Designing a minibinder against the sulfurtransferase TusA

The target is the sulfurtransferase TusA from Micrococcales.

Target sequence: MSTPGACGASDGGSTGRSPTGEPSVVEESSVEESPTTVDARGARCPMPVIMVARAAASLPGGSLVTLIATDPAARHDVPAWARIRGHVVVDDSPAPSRPDEVRITVRLSEHG

Starting binder sequence: SMRRRIERFLRELAQGRKSFAQLERFVKRNRRRIEVSFLRKVGRLYGLGEVVRIVVDYVFINQ

The two are predicted to dock like this:
């Protein structure tokens, strides 16, 4: 398997919500929340895998985690990580407006 | 020697010349010859402790 070349590191932010009131009393109706998103753009391997693995460790099984990265190695590394942890890649299509970005969504296994 | 191979592999991983998928394959192919404590130590020296822990847990502990 040919490998792309570069690895780097940087932290990413997550998508914010647009809450108005805020009271999280019992308001989980139709408010759309983004899945957990790990922004690893600008980070070089192995940092995208480290970042997604850390996010996954803090989430319950069945959660969705989306990685966004610009290092092409993430295209192969994140699926490899998911397979060894028992997670499932549910989407790996790039956004049409950002074809150079690696965008992978993983459903976490119930074991971890 | 295996220790020298581990050091070179992890140095190249830290430099972005190897990938996580390649690390997992390297460790699986050589699992009977790898000293786990040495792999963890060198991983820490290169700032790769988390990545090495993930692979070690998969190859050596969750089997």
């Amino acid at each position: 398997m040919s490998t792309p070349g570069a690895c780097g590191a940087s932290d990413g932010g997550s998508t914010g919500r647009s809450p108005t009131g805020e009271p999280s009393v019992v308001e989980e109706s139709s408010v759309e929340e983004s899945p957990t998103t790990v922004d690893a753009r600008g980070a070089r391997c192995p940092m995208p895998v480290i970042m997604v693995a850390r996010a996954a460790a803090s989430l319950p099984g069945g959660s969705l985690v989306t990685l966004i990265a610009t290092d092409p190695a993430a295209r192969h590394d994140v699926p490899a990580w998911a397979r060894i942890r028992g997670h499932v890649v549910v989407d790996d299509s790039p956004a049409p407006s950002r074809p150079d970005e690696v965008r992978i969504t993983v459903r976490l296994s119930e074991h971890g | 020697s295996m220790r020298r191979r581990i050091e070179r592999f992890l140095r190249e991983l830290a430099q972005g010349r190897k990938s996580f998928a390649q690390l997992e394959r390297f460790v699986k192919r050589n699992r009977r010859r790898i000293e786990v404590s040495f792999l963890r130590k060198v991983g820490r020296l290169y700032g790769l402790g988390e990545v090495v822990r993930i692979v070690v847990d998969y190859v050596f502990i969750n089997q």

Every structure and outcome here is a computer model's prediction, and none comes from a laboratory measurement.

1. The starting binder is the reference, and the model cannot place it reliably on the target, so no contacts can be assigned to its loop residue G16, E24 in helix 2 or E50 in helix 4. Following G16Q+E24W+E50W, how does predicted binding compare with the reference?

Prediction: It is worse. The mutant has no dependable placement either. Two large aromatic side chains do not suffice to define an interface, and there are no contacts to explain the decline.

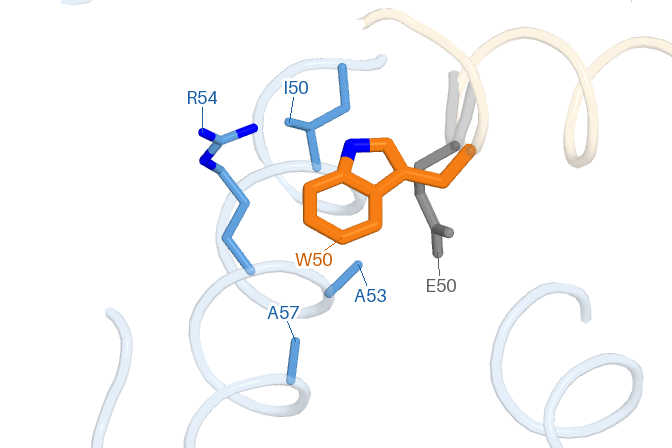
Binder mutation E50W near target I50, A53, R54 and A57, with the old binder laid onto the new pose and, as in every close-up, the old side chain gray, the new one orange and target residues blue. These views use one predicted model apiece and draw its polar contacts as dashes; a bond that most other predictions lack is treated as absent in the text.

2. Binder F20 lies in helix 2, and E50 and V51 in helix 4, all without known partners. Does F20Y+E50D+V51I improve the modelled fit to the target?

Prediction: No, binding worsens. These conservative mutations add a hydroxyl, shorten an acid and enlarge a branched side chain. The pose remains uncertain, leaving the cause open.

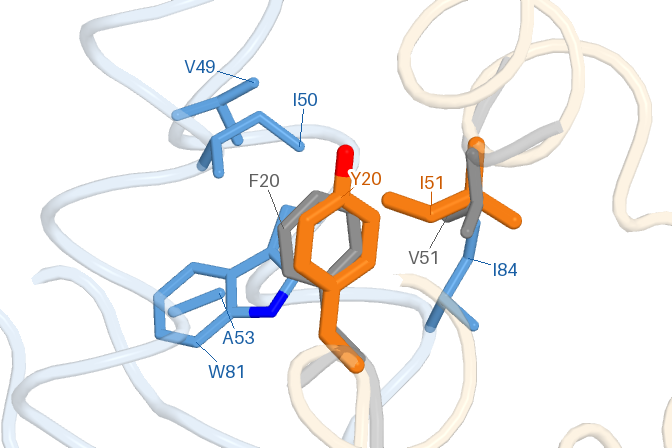
Binder mutations F20Y and V51I near target V49, I50, A53, W81 and I84, with the old binder laid onto the new pose.

3. E24N+D57S+Y58F removes an acid from binder helix 2, and an acid and a hydroxyl from helix 4. None of the old residues has an established contact. What is the verdict?

Prediction: Detrimental. Reducing negative charge in this way yields no trustworthy pose, so the loss cannot be traced to an interaction.

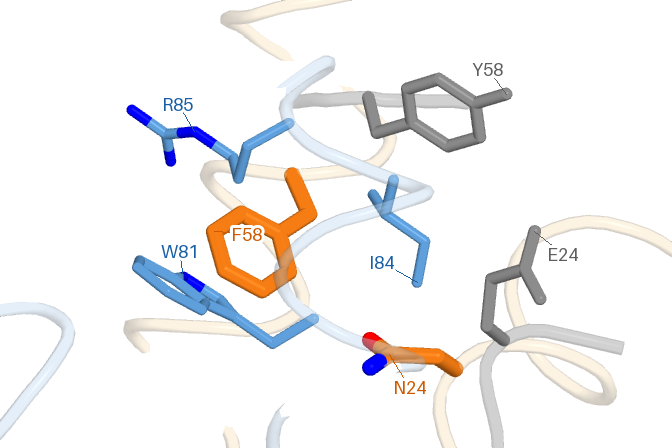
Binder mutations Y58F and E24N near target W81, I84 and R85.

4. G16V+F20Y+Q22S changes the binder's first loop and the start of helix 2, where no partners can be assigned. Is this mutant a stronger predicted binder than the reference?

Prediction: No, weaker, and still without a settled position. Valine allows fewer backbone shapes than glycine and may strain the loop, but no contacts support that guess.

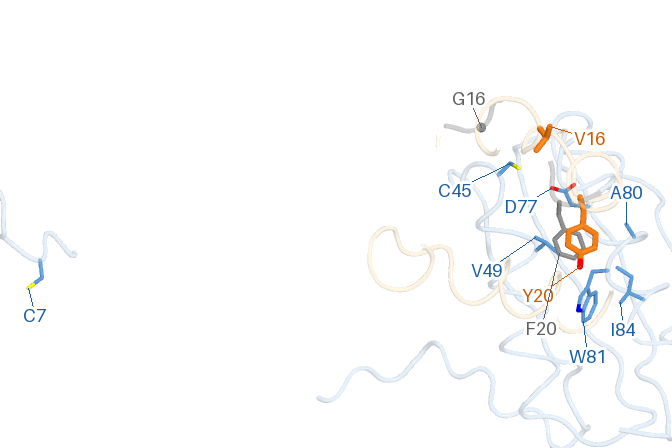
Binder mutations F20Y and G16V near target C7, C45, V49, D77, A80, W81 and I84.

5. R17Y+F20S+D57V replaces a loop arginine, an aromatic residue in helix 2 and an acid in helix 4 of the binder, again with no known contacts. Is modelled binding lower or higher afterward?

Prediction: Lower. Serine gives up the broad nonpolar surface of F20, though with the pose unresolved no single mutation can be blamed.

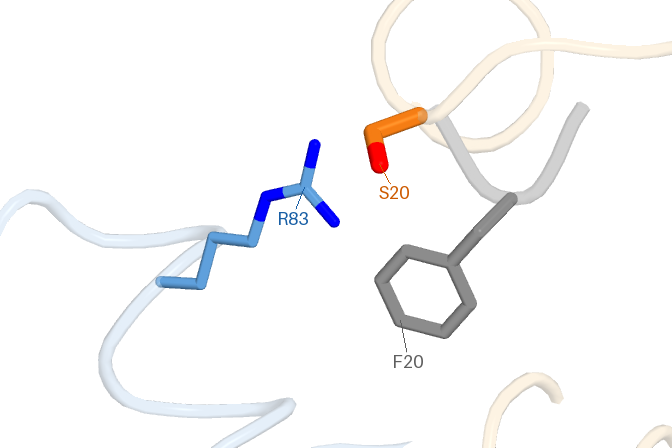
Binder mutation F20S near target R83, with the old binder laid onto the new pose.

6. R17L+L48F+Y58V puts nonpolar side chains at one loop position and two helix 4 positions of the binder, none with a defined partner. Does it bring about stronger predicted binding?

Prediction: No, binding weakens. The placement stays unreliable, and the starting binder remains the reference. Added hydrophobicity is evidently not enough at these positions.

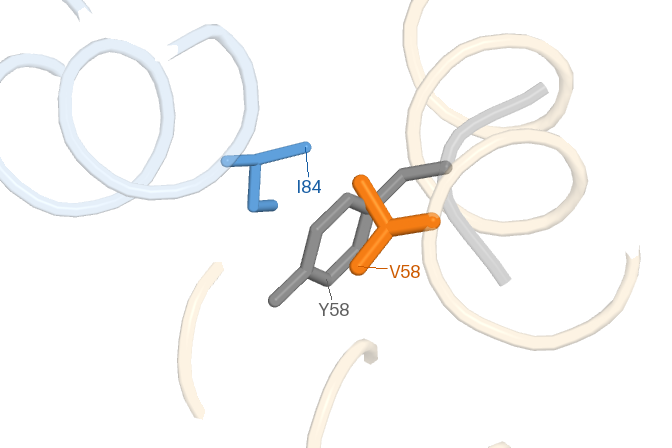
Binder mutation Y58V near target I84.

7. Binder A21 sits in helix 2, and R53 and I54 in helix 4, with no contacts established. Following A21H+R53E+I54W, how does predicted binding compare with the reference?

Prediction: It is far better, and this mutant becomes the reference. A well-defined pose appears. Binder W54 lies against target V49, I50, A53, W81 and R85. Binder H21 rests on target H76 and hydrogen-bonds to target D77 through both side chain and backbone, while binder E53 has no lasting partner. The broad indole ring probably fills a largely nonpolar patch between two target helices, with histidine adding a polar anchor. Since all three mutations arrive together, their shares are unknown.

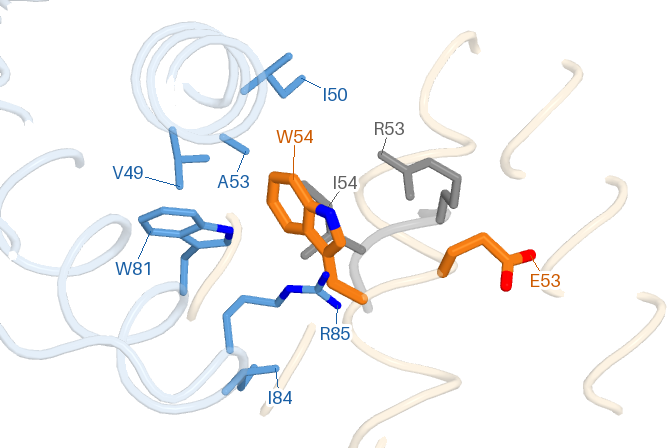
Binder mutations I54W and R53E near target V49, I50, A53, W81, I84 and R85.

8. Binder G16 grazes target C45, W54 covers the patch around target V49 and W81, and Y58 leans on target I84. Does G16L+W54A+Y58W improve the modelled fit?

Prediction: No, binding worsens greatly, and the defined pose is lost. Alanine cannot cover the surface that tryptophan did, and a tryptophan one helical turn away does not rescue this mutant. The loop mutation may also contribute.

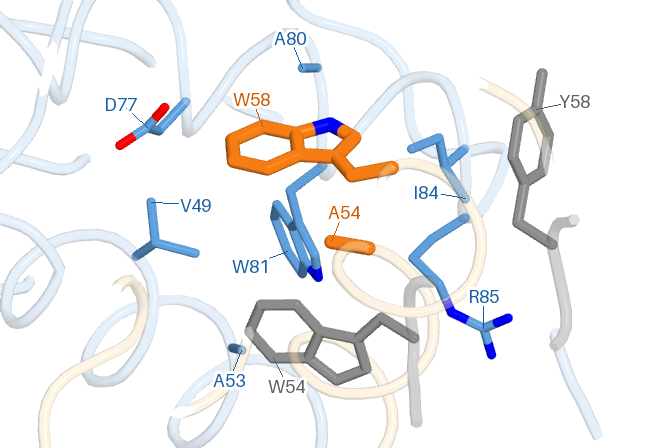
Binder mutations W54A and Y58W near target V49, A53, D77, A80, W81, I84 and R85.

9. Binder Q15, in helix 1, makes a backbone hydrogen bond to target R44. Binder H21 engages target H76 and D77, and binder E24 forms a salt bridge with target R83 while touching I84. What is the verdict on Q15K+H21L+E24S?

Prediction: Detrimental. K15 and L21 keep their backbone bonds, but L21 trades target H76 and the side-chain bond to D77 for contact with A80. S24 has no steady partner. The lost contacts at binder positions 21 and 24 probably outweigh any relief from binder K28 no longer sitting near the like-charged target R83.

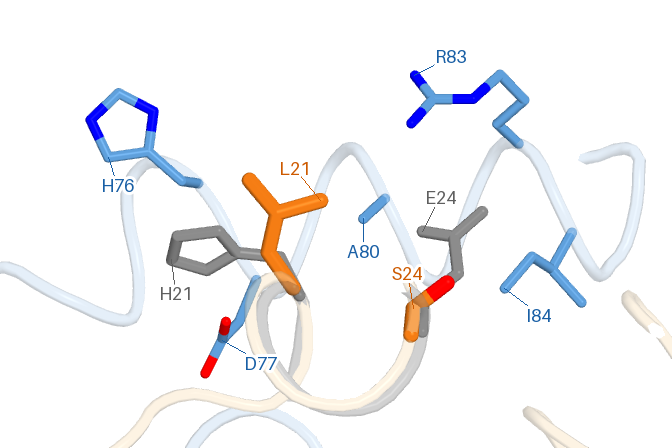
Binder mutations H21L and E24S near target H76, D77, A80, R83 and I84.

10. Binder R17 has no consistent partner, E24 meets target R83 and I84, and W54 occupies the nonpolar patch. Is the R17K+E24Y+W54I mutant a stronger predicted binder than the reference?

Prediction: No, far weaker, with no reliable pose. Restoring the original isoleucine at binder position 54 is the likeliest cause, since it is hydrophobic but lacks the indole's reach. The other two mutations are not ruled out.

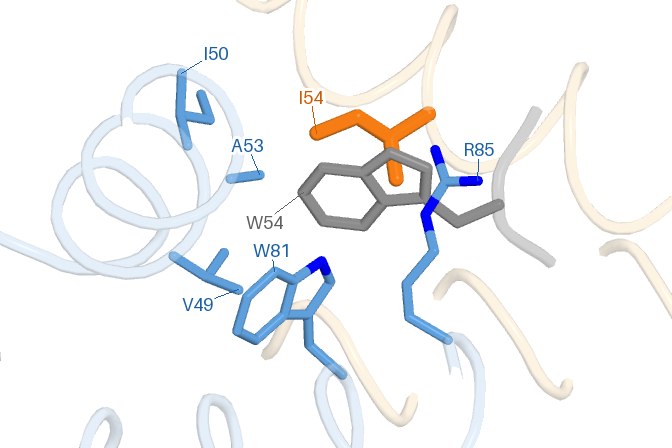
Binder mutation W54I near target V49, I50, A53, W81 and R85.

11. In the binder, G16 brushes target C45, R17 holds no steady contact, and V51 in helix 4 sits against target I50. Is modelled binding lower or higher after G16L+R17L+V51F?

Prediction: Much lower. The pose dissolves even though binder W54 is retained. Phenylalanine may be too bulky beside target I50, or the leucines may distort the loop. This mutant cannot distinguish the two.

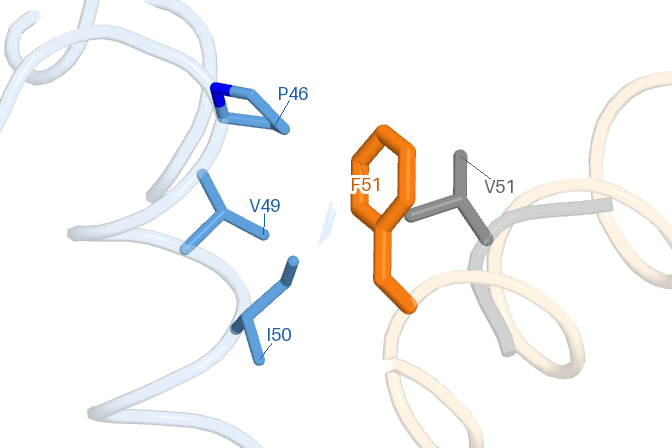
Binder mutation V51F near target P46, V49 and I50.

12. Binder E24 and E50 form salt bridges with target R83 and R54, respectively, and binder W54 spans the patch between the target helices. Does E24R+E50D+W54V bring about stronger predicted binding?

Prediction: No, binding weakens sharply and the placement becomes uncertain. Once again, shrinking binder residue 54 accompanies loss of the pose. Arginine may also be repelled by target R83, and aspartate may be too short to reach target R54.

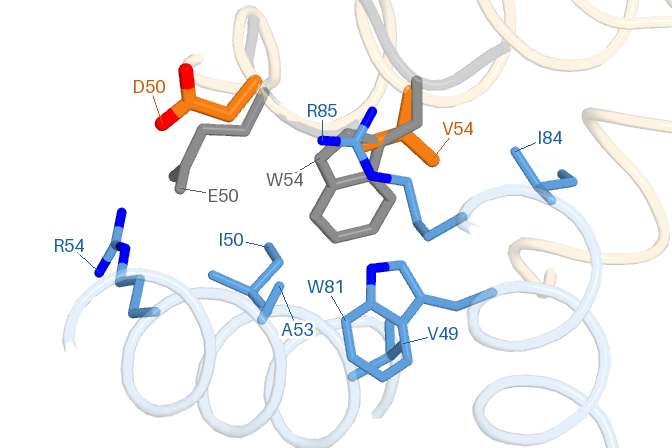
Binder mutations W54V and E50D near target V49, I50, A53, R54, W81, I84 and R85, with the mutant laid onto the earlier design's pose.

13. Binder L10 in helix 1 and V59 in helix 4 make no sustained target contact, while E24 pairs with target R83 and touches I84. Following L10M+E24Y+V59L, how does predicted binding compare with the reference?

Prediction: It is better, and this mutant is the new reference. Binder Y24 keeps the contact with target I84 without the salt bridge, and M10 and L59 still have no steady partners. Binder S19 gains a hydrogen bond to target D77 as H21 loses its side-chain bond there, and binder K28 is no longer close to target R83. A ring may suit the nonpolar I84, though the other mutations could help through the binder's own packing. E24Y is tolerated here, which strengthens the case against W54I in mutant 10.

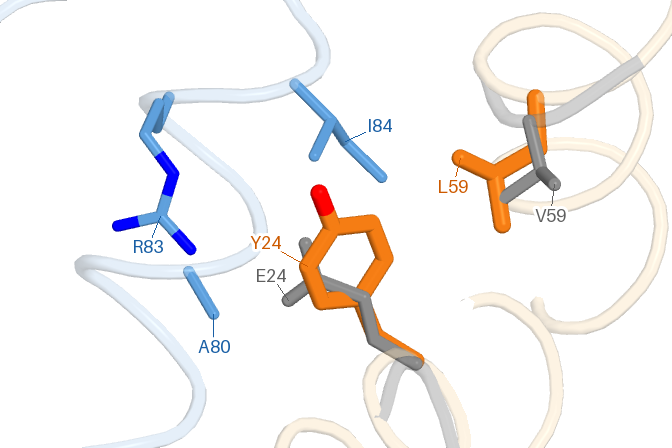
Binder mutations E24Y and V59L near target A80, R83 and I84.

14. Binder K18, in the loop, lightly touches target C45, and L48 in helix 4 skims target P46 and I50. Binder H21 rests on target H76 and bonds through its backbone to D77. Does K18V+H21R+L48I improve the modelled fit?

Prediction: No, binding worsens greatly. V18 and I48 keep the same faint contacts. R21 retains the backbone bond but leaves target H76, and binder S19 loses its bond to target D77. Neither leucine earlier nor arginine here preserves the H76 contact, suggesting that histidine's compact ring fits this spot.

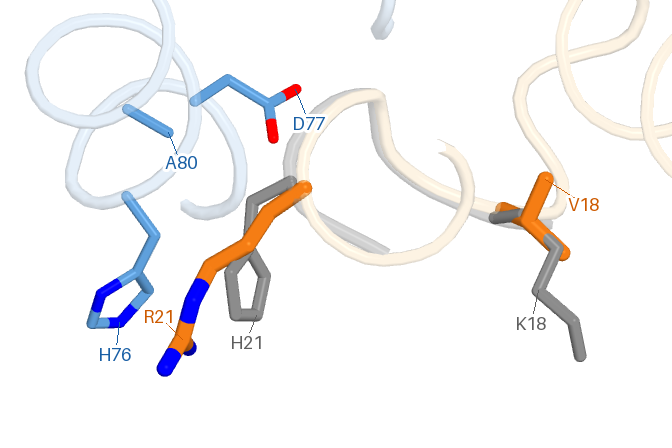
Binder mutations H21R and K18V near target H76, D77 and A80.

15. In binder helix 1, L13 lies against target P46 and Q15 makes its backbone bond to target R44. Binder F20 nestles among target D77, A80, W81 and I84, with a backbone bond to D77. What is the verdict on L13A+Q15L+F20W?

Prediction: Strongly detrimental, and the model can no longer place the binder with confidence. Tryptophan may overfill the site that phenylalanine occupies, while alanine probably falls short of target P46. Their effects cannot be separated from each other or from Q15L.

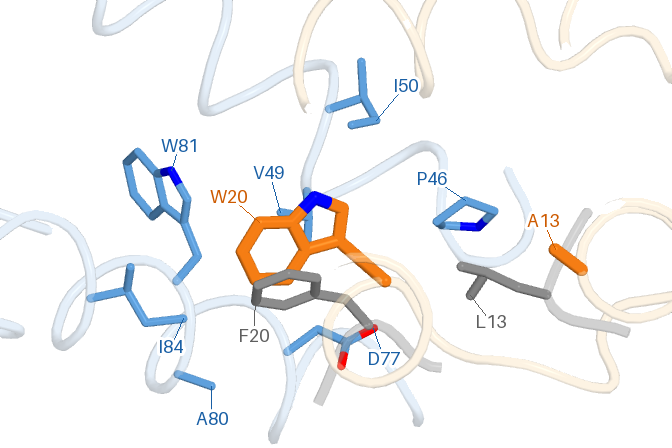
Binder mutations F20W and L13A near target P46, V49, I50, D77, A80, W81 and I84.

16. Binder E7 in helix 1 and Y46 in helix 3 have no regular target partners, while Y58 leans on target I84. Is the E7V+Y46F+Y58D mutant a stronger predicted binder than the reference?

Prediction: Yes, stronger, so it becomes the reference. Binder D58 still touches target I84, and V7 and F46 make no steady contact. The contacts do not explain the gain. An acid might suit the nearby target arginines, but no new salt bridge appears.

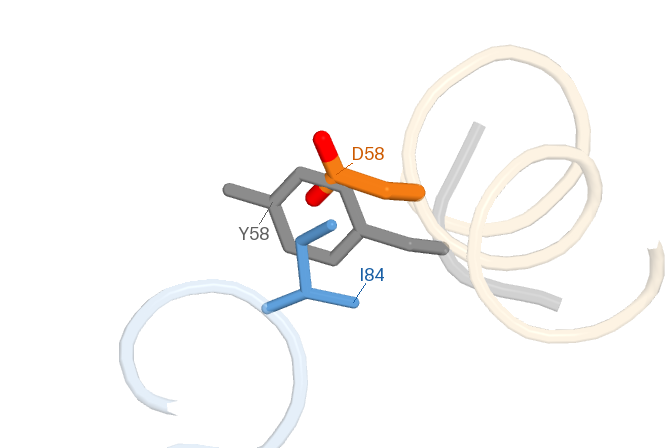
Binder mutation Y58D near target I84.

Mutant 16 is the best design overall, with a confidently modelled interface and far better predicted binding than the start. It carries A21H+R53E+I54W, L10M+E24Y+V59L and E7V+Y46F+Y58D.

Final binder sequence: SMRRRIVRFMRELAQGRKSFHQLYRFVKRNRRRIEVSFLRKVGRLFGLGEVVEWVVDDLFINQ

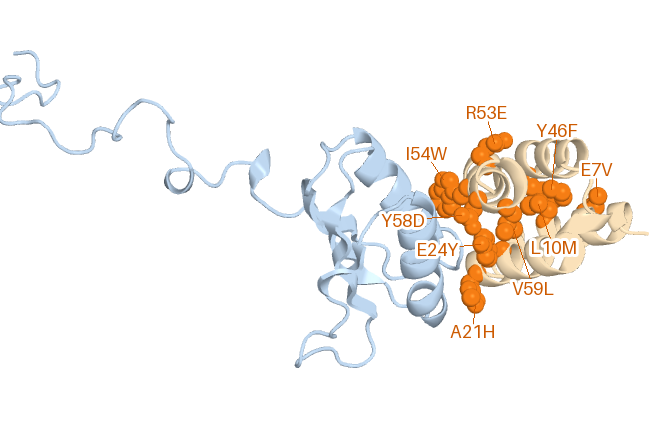
The whole final complex, with the target pale blue, the binder pale orange and side chains that differ from the start as orange spheres.

The predictions favor two aromatic anchors on the binder: tryptophan at position 54 against target V49, I50, A53 and W81, and phenylalanine at 20 against target D77, A80, W81 and I84. Target D77 takes hydrogen bonds from binder S19 and through the backbone at binder positions 20 and 21, with histidine preferred at 21 beside target H76.

Around these anchors, the favored binder has L13 on target P46, a backbone bond from position 15 to target R44, compact V51 on target I50, and E50 paired with target R54. Binder Y24 and D58 both meet target I84, so position 58 need not be aromatic, and a salt bridge to target R83 is dispensable.

The predictions argue against shrinking binder W54, replacing F20 or H21, enlarging V51, or substituting loop residues G16 and R17. Each of these warnings rests on mutants with several changes, so they are tendencies, not isolated effects.